Scientist: The target is a flavin reductase from Actinomycetes, with this sequence: MNRKISDAPARRPDLRSVMRLFPTGVAVLLAGHESTAIATTVNSLTSISLDPPTILVSLHETSRAVRIIDATGEFRLSFLSGDQEDQARLFASSDKPTGERLAPYLTATPVGFRILDGAIAGVACEVVSVRQESDHHVYLGRVTATHLGDTAHSALLFHHGRMTPA

The starting design is an 82-residue minibinder: SKREEFLAKVRSVVDKNGDGIFSDHDYNLIFFLLRMYRFGVEEEELIAFANKVFDMSDEEMHKKMKELMEKHGIDPVELYMQ

Backbone model:
């Protein structure tokens, strides 16, 4: 009896298994500057509105980026190309480069904000609201600048628990 | 709740003097353990791990974290991205 209930994943609300079937892009969130800079890989984001231009991003409450965003009121997103799986894995790790060690990974856009070098697109955001929802902080960010990189390049996808070029 | 009880035990491992002051090293360990707990790793194993690594260097601690994720078949991308 108990084995059937506990061992049959289809009868449990296992959200992670369901969400692995929903393909997403992969981005790196950049918060802070210089010695306080941190980069963290995310896929829990969406466009909310085009007028005013607004993005939502969700971060686990333990993410180091949360403290920095709360202090600065801003963040940037780099949307990764299909060639950037290694960087996505790097910034989804406990021993990732931080602070000034991020500089070799970053490039300035023509409009002045920094993104991960090689990203297919980027946005700069100012926080307009934050809410704690369960174990996550949900940020609404007003988009203040945008950048398009090589838009002919494939995006990095997360699907089936794996990263693949689109 | 069990999550709150687990967090209290983890905090007591890293804050031996009870002053509520946590280094970046301590935060990295606490945050890693909370994520592993959410992924279903047993509390007792995580507390034993904390006691084993809390006074290691950052380099040694990160190596042990990687080993624990591998033991449980947990991909760091999933652990840290969510």
């Amino acid at each position: 009896m108990n084995r059937k209930i506990s061992d049959a994943p289809a009868r449990r609300p296992d959200l992670r298994s369901v969400m692995r079937l929903f393909p997403t892009g992969v981005a790196v969130l950049l918060a802070g500057h210089e010695s306080t800079a941190i980069a963290t890989t995310v896929n829990s984001l969406t466009s909310i509105s085009l007028d005013p231009p607004t993005i939502l991003v969700s971060l686990h409450e333990t993410s180091r980026a949360v403290r920095i965003i709360d202090a600065t009121g801003e963040f940037r997103l780099s949307f990764l190309s299909g060639d950037q799986e290694d960087q996505a894995r790097l910034f989804a790790s406990s021993d990732k480069p931080t602070g000034e060690r991020l500089a070799p990974y970053l490039t300035a856009t023509p409009v002045g904000f920094r993104i991960l070098d090689g990203a297919i697109a980027g946005v700069a955001c100012e926080v307009v609201s934050v809410r704690q929802e369960s174990d996550h902080h949900v940020y609404l960010g007003r988009v203040t600048a945008t950048h398009l990189g090589d838009t002919a390049h494939s995006a990095l996808l997360f699907h089936h628990g794996r990263m693949t070029p689109a | 709740s069990k999550r709150e009880e687990f967090l209290a035990k983890v905090r007591s491992v890293v804050d031996k003097n009870g002053d509520g002051i946590f280094s970046d090293h301590d935060y990295n360990l606490i945050f890693f353990l909370l994520r592993m707990y959410r992924f279903g790793v047993e509390e007792e194993e995580l507390i034993a791990f904390a006691n084993k690594v809390f006074d290691m260097s950052d380099e040694e601690m990160h190596k042990k974290m990687k080993e624990l994720m591998e033991k449980h078949g947990i991909d760091p991308v999933e652990l840290y991205m969510q």

Where does it sit?

Colleague: Binder helix 2 lies against the target's Arg16, His60, Thr62 and Asp135, and helix 4 meets the target loop at Ser94 and Asp95. Helix 5 covers a patch that includes the target's Thr41 to Asn43, Ala92 and Phe158. None of these binders has been made or assayed, so structures and binding effects alike are predictions.

Scientist: With the start as the parent sequence, the first candidate has arginine in place of His62 and glutamine in place of Asp75. What happens?

Colleague: Computed binding goes down sharply. In the parent sequence, His62 on helix 4 hydrogen-bonds to target Ser94 and rests against target Asp95, while Asp75, in a loop, forms a salt bridge with target Arg89. The candidate has no reliable placement, and the effects of the two edits cannot be separated.

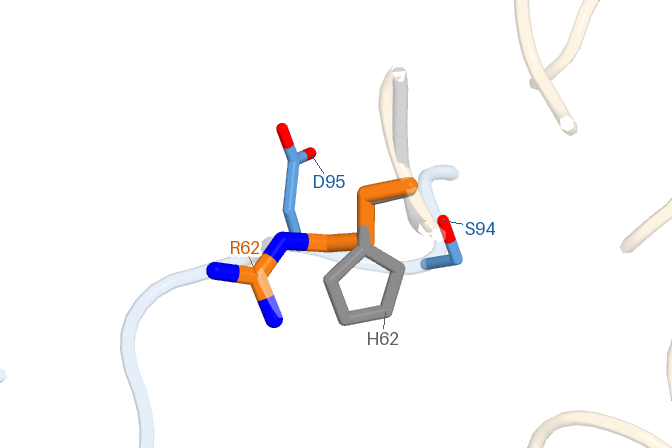
Arginine (orange) in place of His62 (gray) is overlaid on the parent's pose, with target Ser94 and Asp95 in blue. The close-ups each come from a single predicted structure, whose polar contacts are dashed; the description keeps to bonds found in a majority of the models.

Scientist: What about lysine in place of Asp75, alone?

Colleague: That is predicted to destabilize the complex greatly. Where the lysine ends up is uncertain, but it puts a positive charge where an acid pairs with target Arg89, so repulsion is a plausible cause.

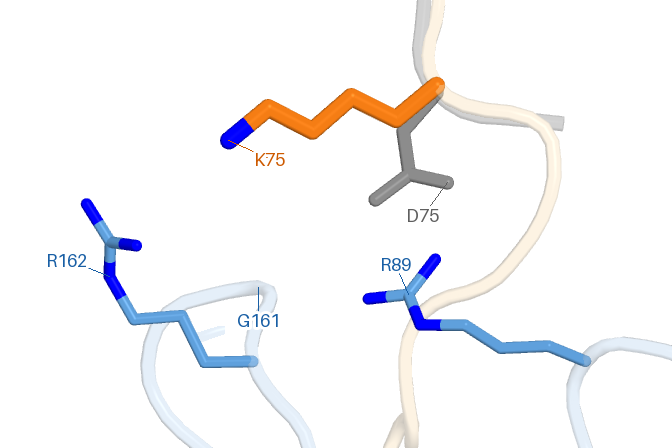
Lysine in place of Asp75 is overlaid on the parent's pose near target Arg89, Gly161 and Arg162.

Scientist: And leucine in place of Tyr80, on helix 5?

Colleague: It is expected to reduce affinity severely. The tyrosine lies along target Ala92, Ser93 and Ser94. No dependable arrangement emerges with leucine, which may be unable to cover that loop as a broad, flat ring does.

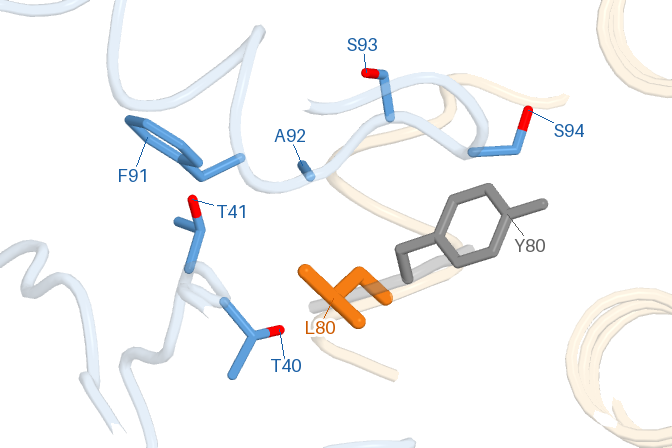
Leucine in place of Tyr80 appears with target Thr41 and Phe91 to Ser94.

Scientist: Suppose we have glutamine in place of Phe39 and isoleucine in place of Tyr80.

Colleague: The pair is predicted to be very damaging. It removes both the helix 2 ring that touches target Arg16 and the ring along the target's Ala92 loop. The new contacts are unresolved, though the leucine result makes position 80 a suspect.

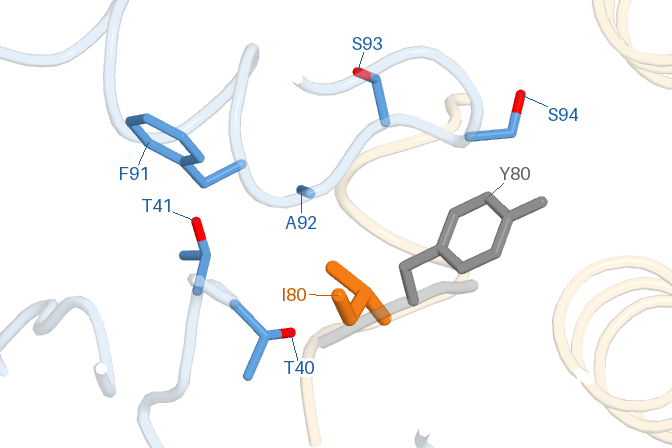
Isoleucine in place of Tyr80 is shown beside target Thr40, Thr41 and Phe91 to Ser94.

Scientist: How about methionine in place of Arg38, again with isoleucine in place of Tyr80?

Colleague: Computed binding falls steeply here too. Methionine cannot keep Arg38's salt bridge to target Asp135, and the binder's position becomes uncertain. All three candidates lacking Tyr80 fare badly, suggesting that a branched aliphatic side chain is a poor substitute.

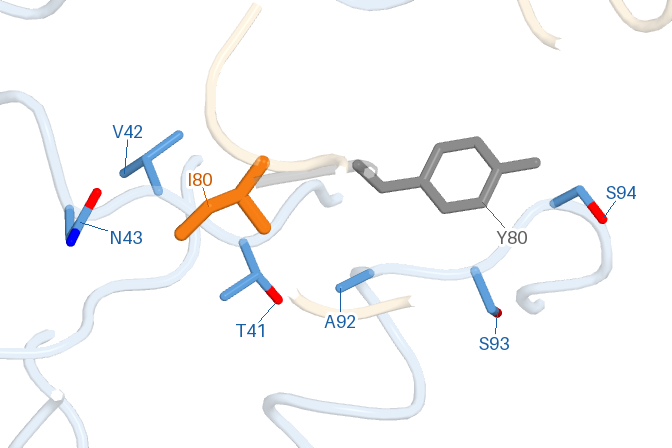
Isoleucine in place of Tyr80 is overlaid on the parent's pose, among target Thr41 to Asn43 and Ala92 to Ser94.

Scientist: What comes of aspartate in place of Phe39 and alanine in place of Gln82?

Colleague: They are predicted to be tolerated, with little net change, so the parent sequence stays. Asp39 forms a salt bridge with target Arg16, but the terminal alanine lacks Gln82's backbone hydrogen bond with target His136, and binder Arg38 now sits near the like-charged Arg16. Gains and losses may cancel.

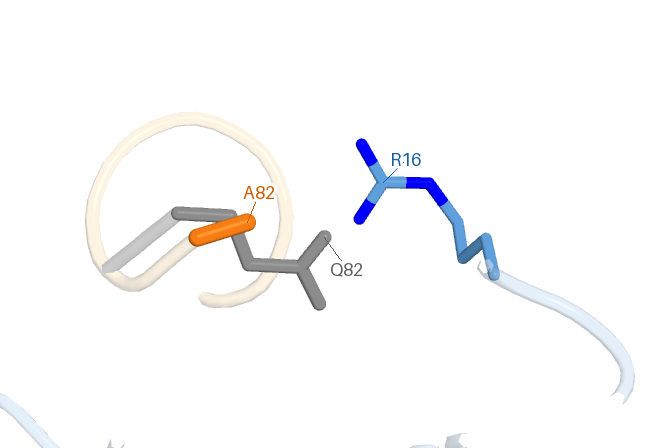
Alanine in place of Gln82 is drawn with target Arg16.

Scientist: And glutamate in place of Tyr27 with serine in place of Met81?

Colleague: That candidate is predicted to diminish binding. On helix 2, Glu27 makes a salt bridge with target Arg67, which the tyrosine only grazes. On helix 5, Met81 nestles among target Thr41, Val42, Asn43 and Phe158, whereas serine reaches only Thr41. Binder Val77 picks up target Ala92 and Phe158, but the underfilled pocket probably outweighs these gains.

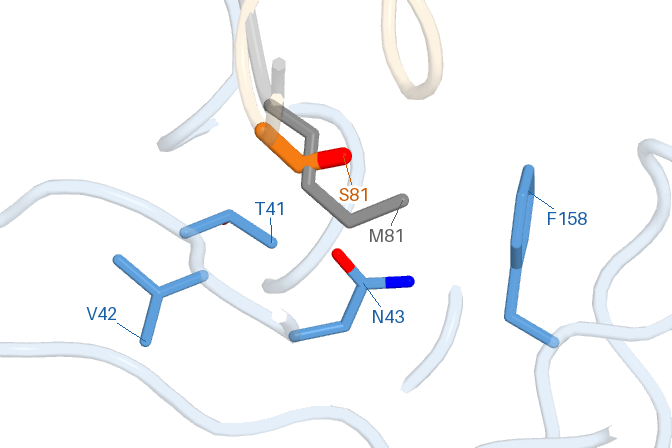
Serine in place of Met81 appears with target Thr41, Val42, Asn43 and Phe158.

Scientist: What does glutamine in place of Met81 do?

Colleague: It is predicted to destabilize the complex severely, leaving no trustworthy placement. Glutamine is close to methionine in length, so size seems insufficient: burying a polar amide beside target Val42 and Phe158 is likely costly.

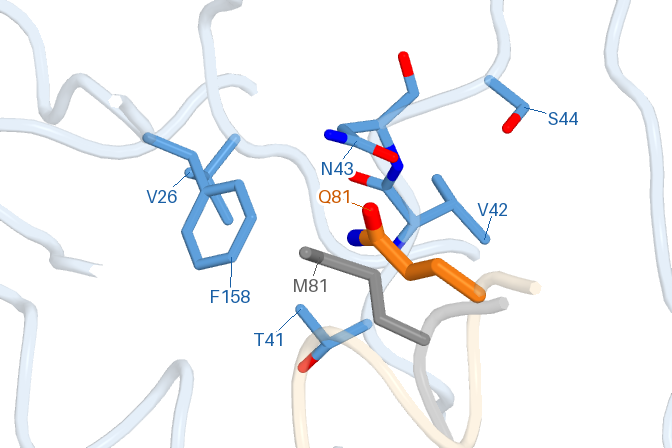
Glutamine in place of Met81 is shown with target Val26, Thr41 to Ser44 and Phe158.

Scientist: Take methionine in place of Phe31 and tyrosine in place of Val77.

Colleague: Computed binding goes far down. Phe31, on helix 2, leans on target Thr62, and Val77, on helix 5, fits against target Arg89 and Met163. Tyrosine might crowd that space, but with paired edits and no clear geometry, this is conjecture.

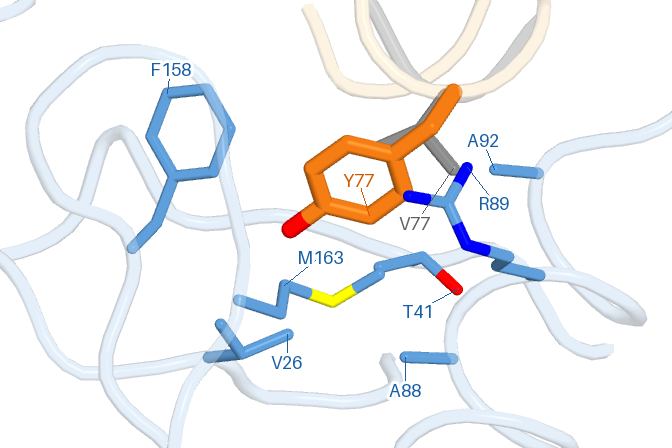
Tyrosine in place of Val77 is drawn with target Arg89, Ala92, Phe158 and Met163.

Scientist: What about histidine in place of Phe31 and leucine in place of Arg35?

Colleague: Together they are predicted to boost binding, and this candidate becomes the parent sequence. His31 keeps a ring against target Thr62, hydrogen-bonds to it, and also touches target His60 and Ser63. Leu35 rests on His60 as the arginine does, and binder Leu34 gains contact with Thr62. A polar ring plausibly suits this hydroxyl-bearing loop, though either edit could contribute.

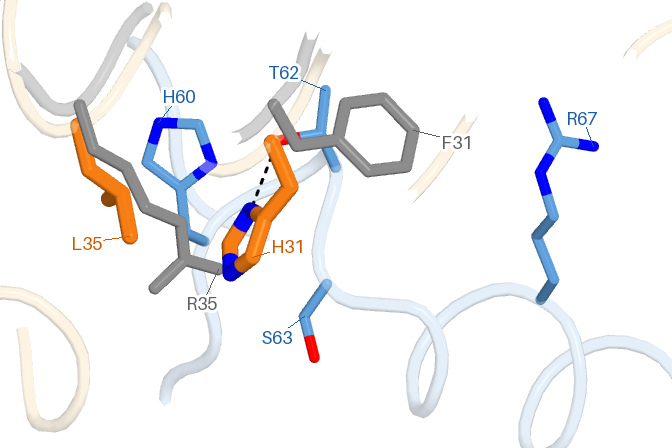
Histidine in place of Phe31 and leucine in place of Arg35 appear with target His60, Thr62, Ser63 and Arg67.

Scientist: From that parent, how do phenylalanine in place of Leu34 and glutamate in place of Asp75 fare?

Colleague: Computed binding is about level, and neither is kept. Phe34 touches target His60 and Thr62, like leucine. Glu75 loses the salt bridge to target Arg89, and other contacts shift: binder Tyr27 gains target Arg64, while binder Gln82 loses its bond to target His136. The bridge itself thus looks dispensable here, and negative charge at position 75 may matter more.

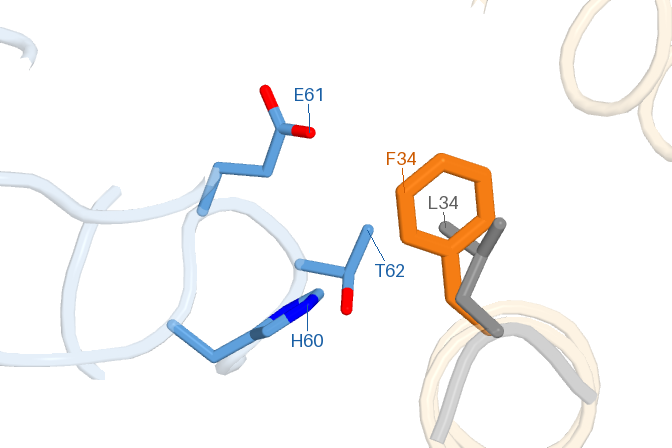
Phenylalanine in place of Leu34 is shown with target His60, Glu61 and Thr62.

Scientist: And alanine in place of Leu34?

Colleague: It is expected to enhance affinity, and it joins the parent sequence. Alanine keeps target Thr62 but gives up His60, and binder Glu78 slips off target Phe158. Meanwhile, binder His31 gains a hydrogen bond to the backbone of target Ser63, and binder Tyr27 settles against target Arg64. A small side chain may let helix 2 seat better.

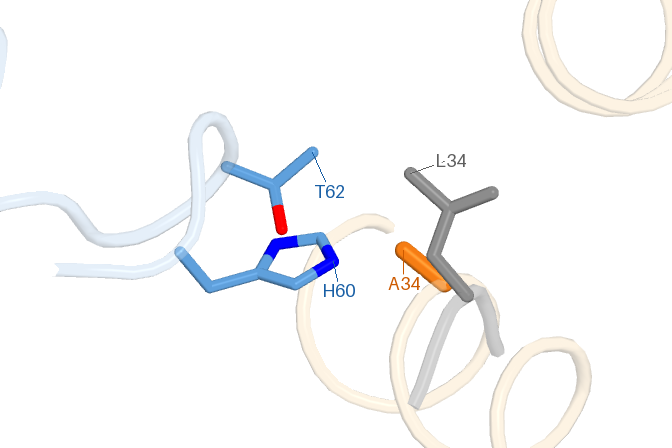
Alanine in place of Leu34 is drawn beside target His60 and Thr62.

Scientist: What follows from glutamate in place of Phe39 and isoleucine in place of Met65?

Colleague: The pair is predicted to be advantageous, and both carry forward. Glu39 forms a salt bridge with target Arg16, and Ile65, on helix 4, presses against target Ser94, which methionine hardly reaches. Binder Asp24 and Asn28 also meet target Arg64. These gains apparently outweigh binder Arg38 losing target Asp135 and approaching Arg16, but neither edit can take sole credit.

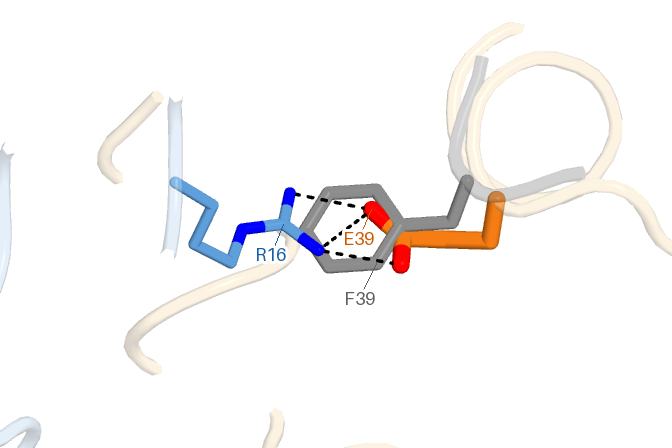
Glutamate in place of Phe39 appears with target Arg16.

Scientist: How about histidine in place of Ile65 and tryptophan in place of Met81?

Colleague: They are predicted to diminish binding greatly. His65 hydrogen-bonds to target Ser94. Trp81 loses target Val42 but adds Val26, Ala92, Met163 and a hydrogen bond to Asn43, while binder Gln82 loses a hydrogen bond to target Arg16. These contacts do not explain so large a drop, though the indole may be too bulky.

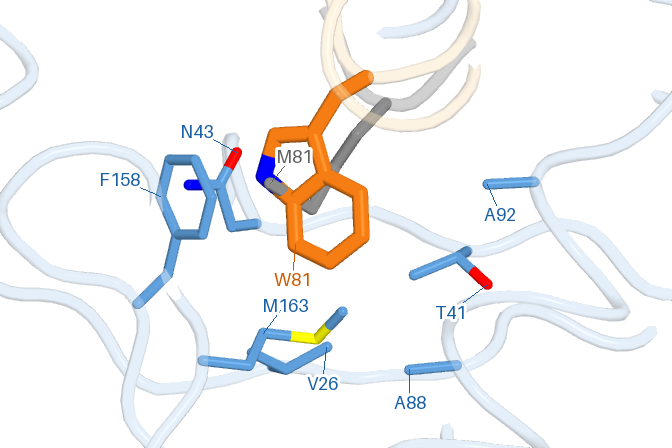
Tryptophan in place of Met81 is shown among target Val26, Thr41, Asn43, Ala92, Phe158 and Met163.

Scientist: And isoleucine in place of Pro76?

Colleague: Computed binding goes down. Proline only brushes target Ala92, whereas isoleucine contacts target Ser93, so the contacts offer no clear cause. Proline may help shape the start of helix 5.

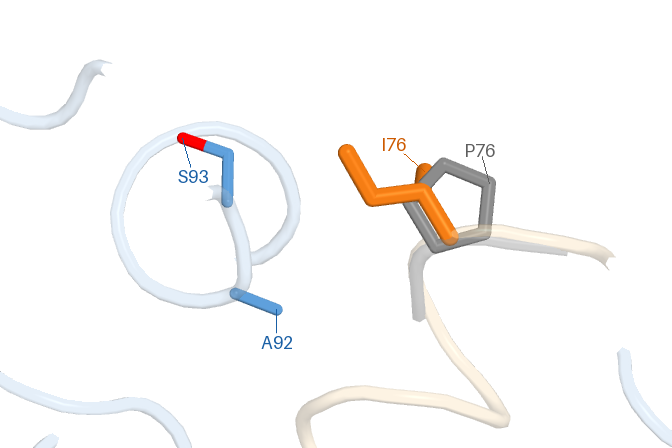
Isoleucine in place of Pro76 is drawn with target Ala92 and Ser93.

Scientist: What about tryptophan in place of Tyr27 and asparagine in place of His62?

Colleague: These are predicted to be tolerated without real gain, so the parent sequence stands. Tryptophan lies against target Arg64 and Arg67, as tyrosine does. Asn62 still touches target Ser94 and Asp95 and hydrogen-bonds to the serine, though no longer to its backbone. Binder Asn28 gains packing against Ser94, while binder Asp24 loses target Arg64 and binder His31 loses its bond to the backbone of target Thr62.

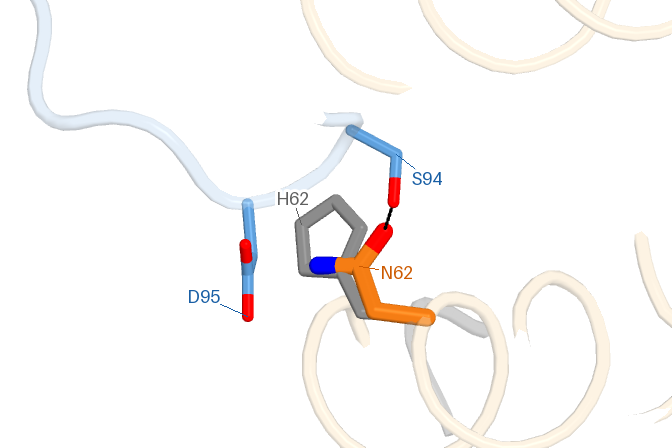
Asparagine in place of His62 appears with target Ser94 and Asp95.

Scientist: Which design comes out best overall?

Colleague: The one carrying His31, Ala34, Leu35, Glu39 and Ile65. It has a confidently modelled interface and is predicted to bind far better than the start: SKREEFLAKVRSVVDKNGDGIFSDHDYNLIHFLALMYREGVEEEELIAFANKVFDMSDEEMHKKIKELMEKHGIDPVELYMQ

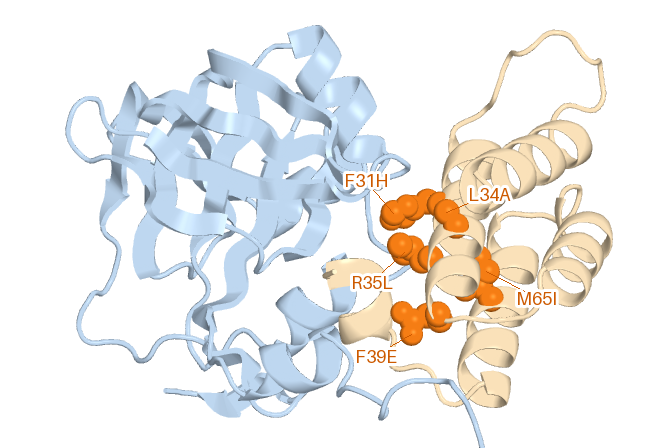
The final complex shows the target in pale blue and the binder in pale orange, with side chains that differ from the start as orange spheres.

Scientist: So what does this target want from a binder?

Colleague: On helix 5, the predictions favor Tyr80's flat ring along the target's Ala92 loop and Met81's flexible, nonpolar chain beside target Val42 and Phe158, with Pro76 and probably a compact Val77. On helix 2, they favor a small residue at 34, and histidine at 31 together with leucine at 35, facing target His60 to Ser63. On helix 4, they favor a modest-sized hydrogen-bonding side chain at 62 for target Ser94, and isoleucine at 65 when paired with Glu39.

Acids at binder positions 24, 39, 75 and 78 complement target Arg64, Arg16, Arg89 and Arg20, although an added salt bridge guarantees no gain. The predictions argue against lysine at 75, branched aliphatic residues at 80, and polar or very bulky residues at 81.